The target was a bacterial protein of the nuclear transport factor 2 family.

Target sequence: MLRSEELDLAVDVYFRGIYNCDVTLLDQVFHPASSLFDVDEGVVTVDPYPAWRHIVENRASPASIGQAREEEVLSIDWLSDAAAVVHVRLRVIDSIFVDQLSFVDGPHGWQIVAKVWHLESTL

Starting minibinder sequence: MKRPIILVKDYIKVLNQKIEELKKIGATEVVEDAQELVEEFEELLERFEEIREMVKEGGDEEEIQELFAEAQEKLKELEAIYEEVMAAAKEQ

In silico complex, binder last:
């Protein structure tokens, strides 16, 4: 399997994990040392993956209301054959998010080491 | 402050859709439970929005942290009730 095909599969695991609020899926694709970053009213917020995992585990999922999946890959920027930044847009309930997902391909396959996210709009 | 506000709005949205489904099948008791929970989440949403305004206005940091901690504890309580309501709805 090509590395680009393996990366596409990892991105799909991320999308399915978010859609279902499925932390077992997210554990497959997030590096355990990863962190998530946003700017909230001028302040950089940081969530280590275990903290964010707990939030996702408890939240209402798009799947629970039968919402149609709305996800897209906007770009992939390769740093090497083992490192890429994937830019995505996705809908969660009434929110549209854009994420930059920094991926590395290590012993456990492609994993996100950093996520920078932004609330693009609300419906 | 945007994350807790998003989370609470999502709970309200999902509960309101579930309420409409439950009404169609006559699950009256679960509907009443879900409606009461929506009211609780709506009150909590107002608390988070008030805290966000205090942050924007440069309010007292210690007071903001205390109010935020109280709102977060309430969120945990309502999330547990949400799980019970959604489980009851599934049994219908």
């Amino acid at each position: 399997m090509l590395r680009s095909e393996e990366l596409d599969l990892a991105v799909d695991v991320y999308f399915r994990g978010i859609y279902n609020c499925d932390v077992t899926l997210l554990d497959q694709v997030f590096h355990p040392a990863s962190s998530l970053f946003d700017v909230d009213e001028g302040v950089v917020t940081v969530d280590p993956y275990p903290a964010w995992r707990h939030i996702v585990e408890n939240r209402a999922s798009p799947a629970s209301i039968g919402q149609a999946r709305e996800e897209e890959v906007l770009s992939i920027d390769w740093l090497s054959d083992a490192a890429a930044v994937v830019h995505v847009r996705l809908r969660v309930i009434d929110s549209i998010f854009v994420d930059q997902l920094s991926f590395v391909d290590g012993p456990h396959g492609w994993q996100i080491v950093a996520k920078v996210w932004h609330l693009e709009s609300t419906l | 402050m945007k994350r807790p506000i998003i989370l609470v709005k999502d709970y309200i949205k999902v509960l309101n859709q579930k309420i409409e489904e439950l009404k169609k099948i006559g699950a009256t008791e679960v509907v009443e439970d879900a409606q009461e929970l929506v009211e609780e989440f709506e009150e909590l949403l107002e608390r988070f929005e008030e805290i966000r305004e205090m942050v924007k206005e440069g309010g007292d940091e210690e007071e903001i942290q205390e109010l935020f901690a109280e709102a977060q504890e309430k969120l945990k309580e309502l999330e547990a009730i949400y799980e019970e309501v959604m489980a009851a709805a599934k049994e219908q």

All structures and binding outcomes here were predicted, with no measurements behind them.

## Design 1: Glu79Gln

With Glu79Gln, the modelled complex seemed more tightly bound than with the starting binder. This position in the binder's third helix only grazed target Asn58, both before and after, so the contacts did not explain the gain. Glutamine kept glutamate's length while removing its charge and adding a hydrogen-bond donor. This design became the current lead.

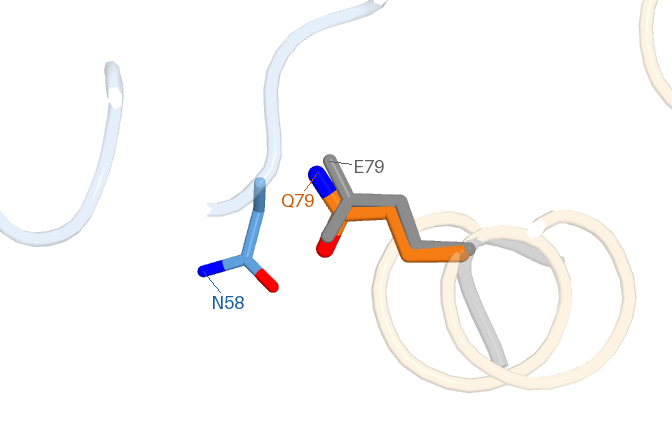
Glu79Gln beside target Asn58, with the old side chain gray, the new one orange and the target blue. In every panel, a dashed line is a polar contact in that particular model; some don't hold up in repeat predictions, and the text doesn't count them.

## Design 2: Lys2Arg

The Lys2Arg variant's predicted engagement with the target remained steady. At the start of the binder's first helix, either residue formed a salt bridge with target Asp38 and a backbone hydrogen bond to Asp40. Arginine kept the positive charge and leaned on target Leu119 instead of Trp117, apparently an even trade. Lys2 stayed.

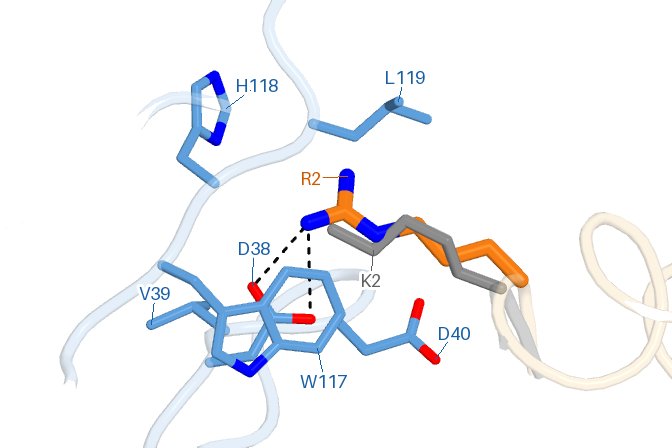
Lys2Arg with target Asp38, Asp40, Trp117 and Leu119.

## Design 3: Tyr82His

When Tyr82His was applied to the binder, computed binding went down. Tyrosine in the third helix had rested against Ala60 in a target loop, whereas the shorter histidine made no lasting contact. Binder Tyr11 also lost touch with Ala60, and binder Lys18 lost its hydrogen bond to the backbone of target Ser64. The larger ring may have helped seat this whole patch. Tyr82 was retained.

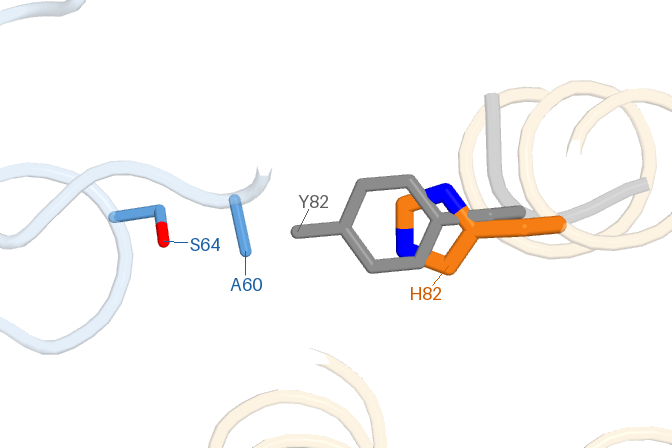
Tyr82His with target Ala60 and Ser64.

## Design 4: Glu83Lys

The model suggested that Glu83Lys left affinity for the target higher than before. Glutamate at this third-helix position had no stable partner on the target, but lysine hydrogen-bonded to target Asn58. Its longer reach and terminal hydrogen-bond donor probably suited the asparagine amide, though the charge reversal may also have mattered. The mutation joined Glu79Gln in the current lead.

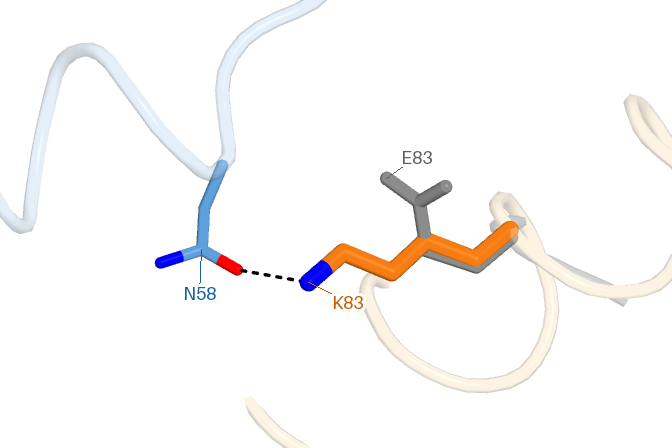
Glu83Lys with target Asn58.

## Design 5: Lys2Arg with Lys83

Lys2Arg, repeated on the updated lead, was likely a wash for predicted binding. Arginine kept the salt bridge to target Asp38, added one to Asp40 and hydrogen-bonded to the Val39 backbone, while giving up Trp117. The extra polar contacts brought no net benefit, and the mutation was not kept.

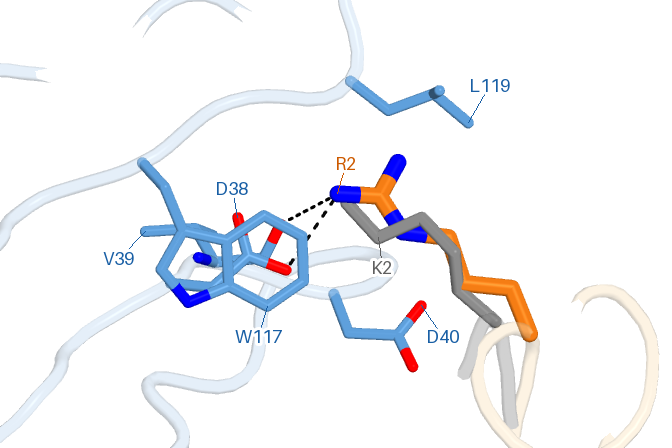
Lys2Arg with target Asp38, Val39, Asp40 and Trp117.

## Design 6: Lys2Gly

The Lys2Gly variant's computed binding was on par with that of the current lead. Removing the side chain cost the salt bridge to target Asp38 and the packing against Asp40, Trp117 and Leu119, leaving only the backbone hydrogen bond to Asp40. Neighboring binder Arg3 left target Ile55 and picked up both Asp38 and Asp40, which may have compensated. The lead was unchanged.

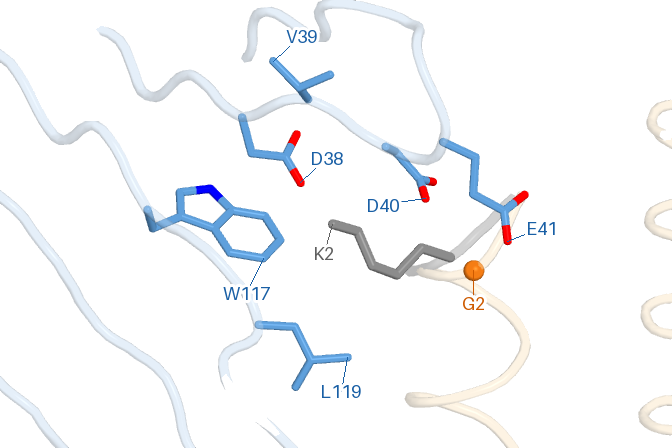
Lys2Gly with target Asp38, Asp40, Trp117 and Leu119.

## Design 7: Lys18His

With Lys18His, the predicted complex seemed just as tightly bound. Histidine, in the binder's first helix, preserved lysine's hydrogen bond to the backbone of target Ser64 and also lay against Ser64 and Ile65. That added contact apparently counted for little, and Lys18 remained.

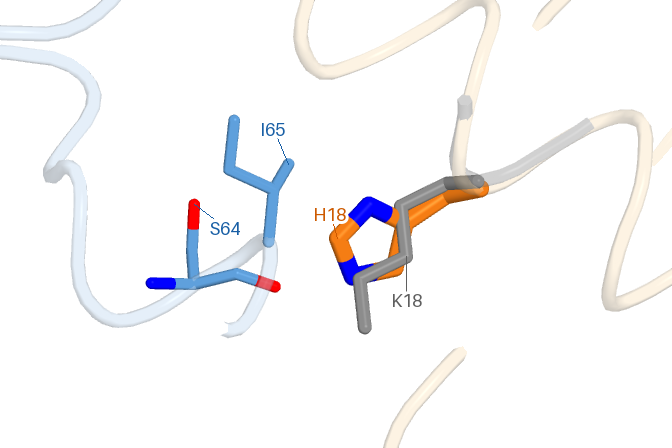
Lys18His with target Ser64 and Ile65.

## Design 8: Tyr11His

The Tyr11His variant's engagement with the target was predicted to intensify. In the binder's first helix, histidine kept tyrosine's packing against target Arg59 and Ala60 but lost its hydrogen bond to the Asn58 backbone. Binder Gln79 now bonded to that backbone and settled against Asn58. The smaller ring plausibly made room for the glutamine while still covering the loop. His11 was carried forward with Gln79 and Lys83.

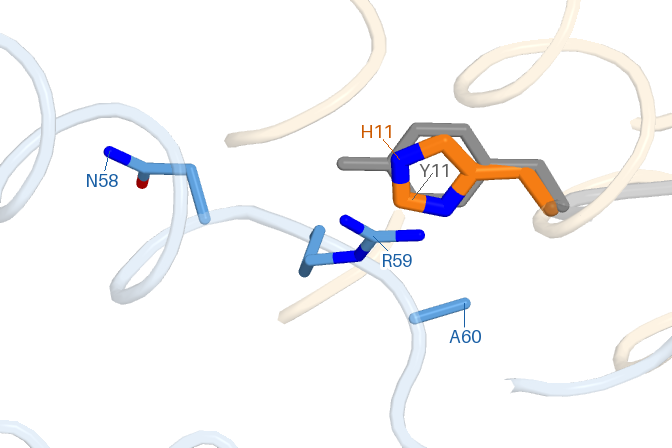
Tyr11His with target Asn58, Arg59 and Ala60.

## Design 9: His11Thr

Applying His11Thr to the binder sent predicted binding down. Histidine had lain against target Arg59 and Ala60, while threonine merely brushed Ala60. Smaller was therefore not always better here: the short, branched side chain probably could not reach across a surface that both rings had covered. The lead kept His11.

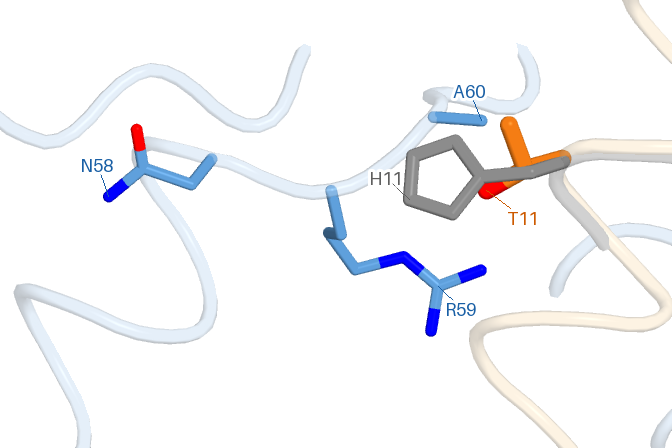
His11Thr with target Asn58, Arg59 and Ala60.

## Design 10: Lys2Arg with His11

The model suggested that Lys2Arg again left affinity where it was. This time the salt bridge moved from target Asp38 to Asp40, and the packing from Trp117 to Leu119, while binder Arg3 lost contact with target Ile55. These arrangements appeared interchangeable, and arginine was not adopted.

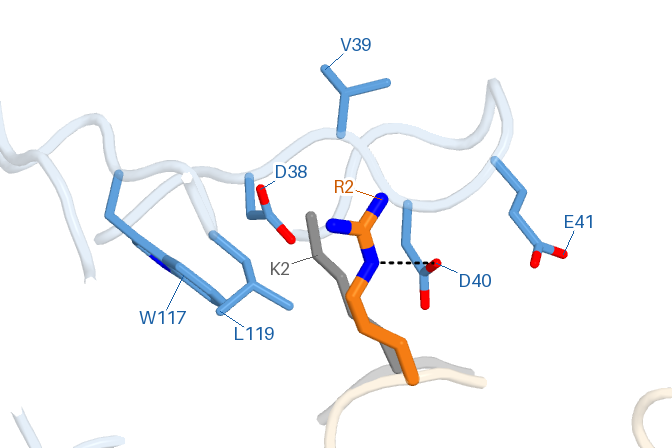
Lys2Arg with target Asp38, Asp40, Trp117 and Leu119.

## Design 11: Lys2Trp

Lys2Trp was predicted to be a wash. Tryptophan gave up target Asp38 and Trp117, but added a hydrogen bond to Asp40 and rested against Glu41. Binder Arg3 shifted from target Ile55 to Trp117. The backbone hydrogen bond to Asp40 survived, as it had with arginine and glycine, which may explain why position 2 accepted such different side chains. Lysine stayed in place.

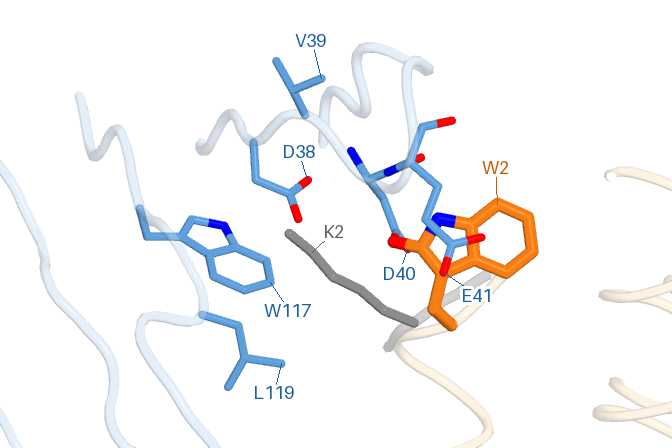
Lys2Trp with target Asp38, Asp40, Glu41 and Trp117.

## Design 12: Ile6Met

For the Ile6Met variant, modelled binding matched that of the current lead. Isoleucine in the first helix had touched target Leu119, and the longer, more flexible methionine reached Phe97 instead. One hydrophobic contact seemed to stand in for the other, and the mutation was dropped.

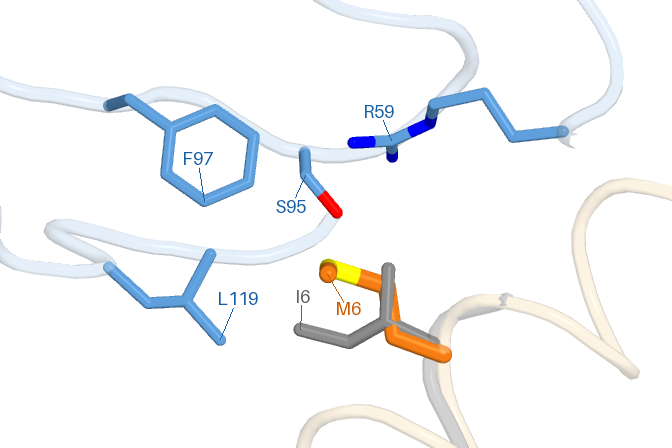
Ile6Met with target Phe97 and Leu119.

## Design 13: Leu7Ser

With Leu7Ser, the computed complex seemed no more or less tightly bound. Leucine in the first helix had nestled against target Ile55 and Arg59, while the small, polar serine held no consistent contact. Losing such packing often carries a cost, and the contacts did not show why it was tolerated. Leu7 was kept.

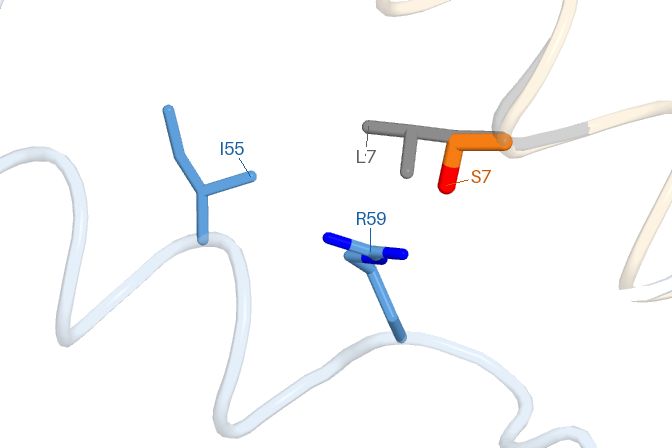
Leu7Ser with target Ile55 and Arg59.

## Design 14: Leu7Ile

The Leu7Ile variant's engagement was expected to hold steady. Isoleucine, which branches closer to the backbone, still met target Arg59 but no longer Ile55, and binder Arg3 also came off Ile55. Together with the serine result, this suggested that packing from position 7 contributed little. The lead stayed as it was.

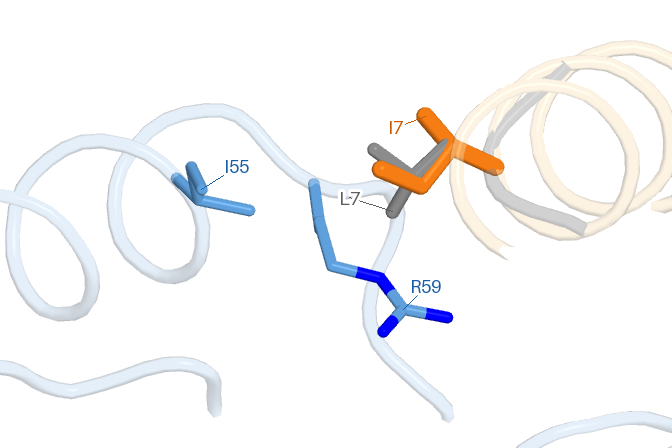
Leu7Ile with target Ile55 and Arg59.

## Design 15: Lys56Thr

When Lys56Thr was introduced, predicted binding stayed flat. Lysine in the binder's second helix had only skimmed target Glu41, and threonine made no persistent contact, so there was probably little to lose. Binder Arg3 again let go of target Ile55. The mutation was not carried forward.

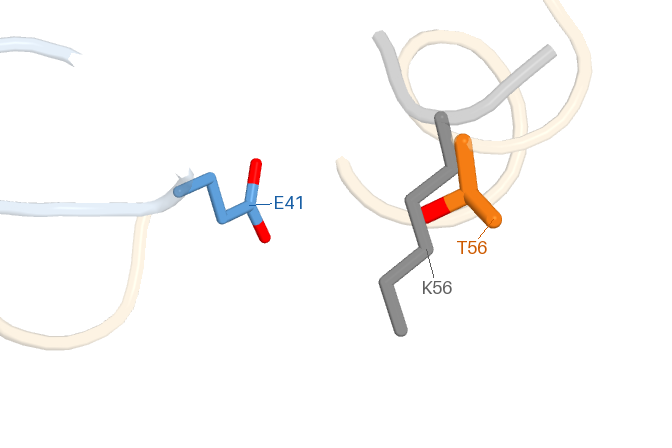
Lys56Thr with target Glu41.

## Design 16: Lys18Ser

According to the model, Lys18Ser left affinity about the same. The short serine lost the hydrogen bond to the backbone of target Ser64, suggesting that this bond was dispensable. Binder Lys13 also came near the like-charged target Arg91, and binder Arg3 parted from target Ile55, without a net penalty. The lead retained Lys18.

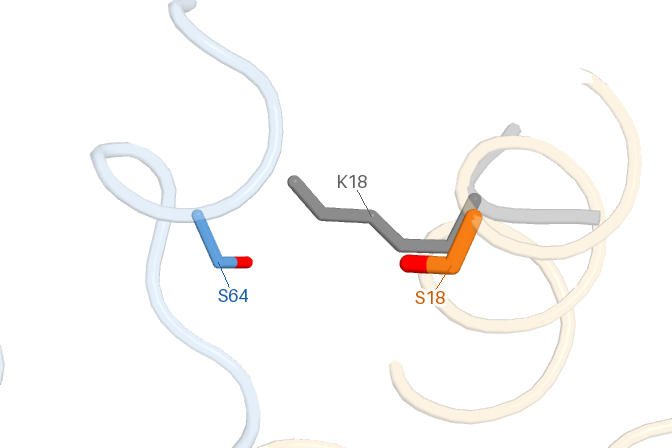
Lys18Ser with target Ser64.

## Design 17: Arg3Leu

Arg3Leu was predicted to be a major setback. Arginine, early in the first helix, had formed a salt bridge with target Asp47 and touched Ile55. Leucine kept Ile55 and added Trp117, but could not pair with the aspartate.

The changes spread along the binder. Met1 and Lys2 both lost their backbone hydrogen bonds to target Asp40, with Met1 bonding to target Thr45 instead. Binder Ile6 gained target Phe97, and binder Val14 replaced Lys13 against target Ile93, yet the new hydrophobic contacts did not make up the loss. The salt bridge probably helped hold the binder's N-terminus in position. Arg3 was kept.

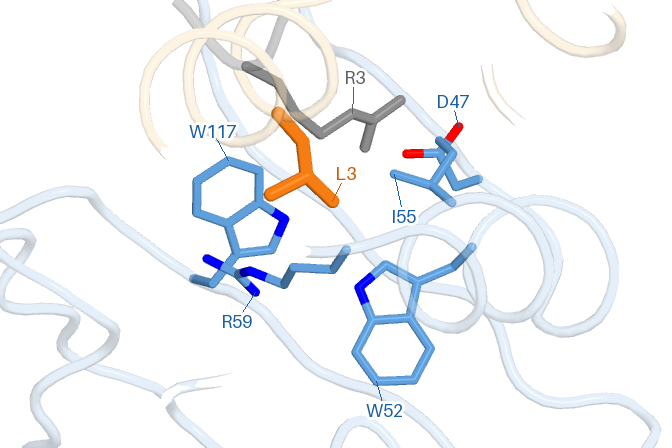
Arg3Leu with target Asp47, Ile55 and Trp117.

## Overall best design

Design 8, carrying Glu79Gln, Glu83Lys and Tyr11His, was the overall best, with predicted binding far better than that of the starting binder.

Its sequence: MKRPIILVKDHIKVLNQKIEELKKIGATEVVEDAQELVEEFEELLERFEEIREMVKEGGDEEEIQELFAEAQEKLKELQAIYKEVMAAAKEQ

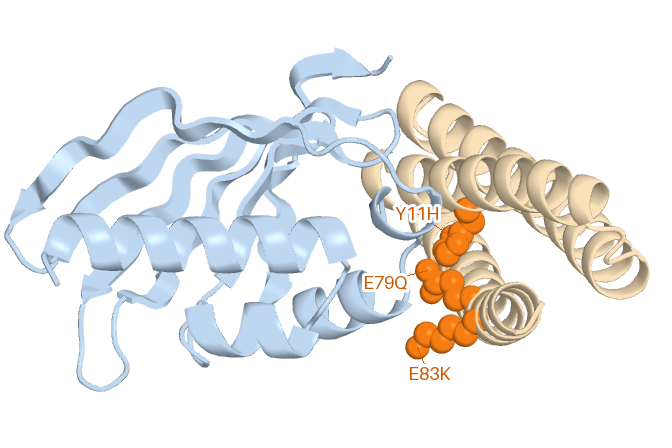
The whole final complex, with the target pale blue, the binder pale orange and the mutated His11, Gln79 and Lys83 as orange spheres.

## What the predictions favored

The predictions pointed to two regions. At the binder's N-terminus, they favored arginine at position 3, paired with target Asp47, alongside backbone hydrogen bonds from positions 1 and 2 to target Asp40. Arginine's charge seemed more important than its contact with Ile55, which was lost repeatedly at no cost.

Around target Asn58, Arg59 and Ala60, they favored rings and hydrogen-bond donors on the binder: a compact histidine at 11, the larger tyrosine at 82, and glutamine at 79 and lysine at 83 facing Asn58. Every predicted gain arose here.

Binder positions 2, 6, 7, 18 and 56 tolerated the single mutations tried without improving. Binder Asp10 and Lys13 formed salt bridges with target Arg59 and Asp94, and binder Val14 and Gln17 lay against target Ile65, but these four were never varied. The choices to avoid, by these predictions, were glutamate at 79 or 83, a side chain too short to cover the target loop at 11 or 82, and above all trading the charge at position 3 for a hydrophobic leucine.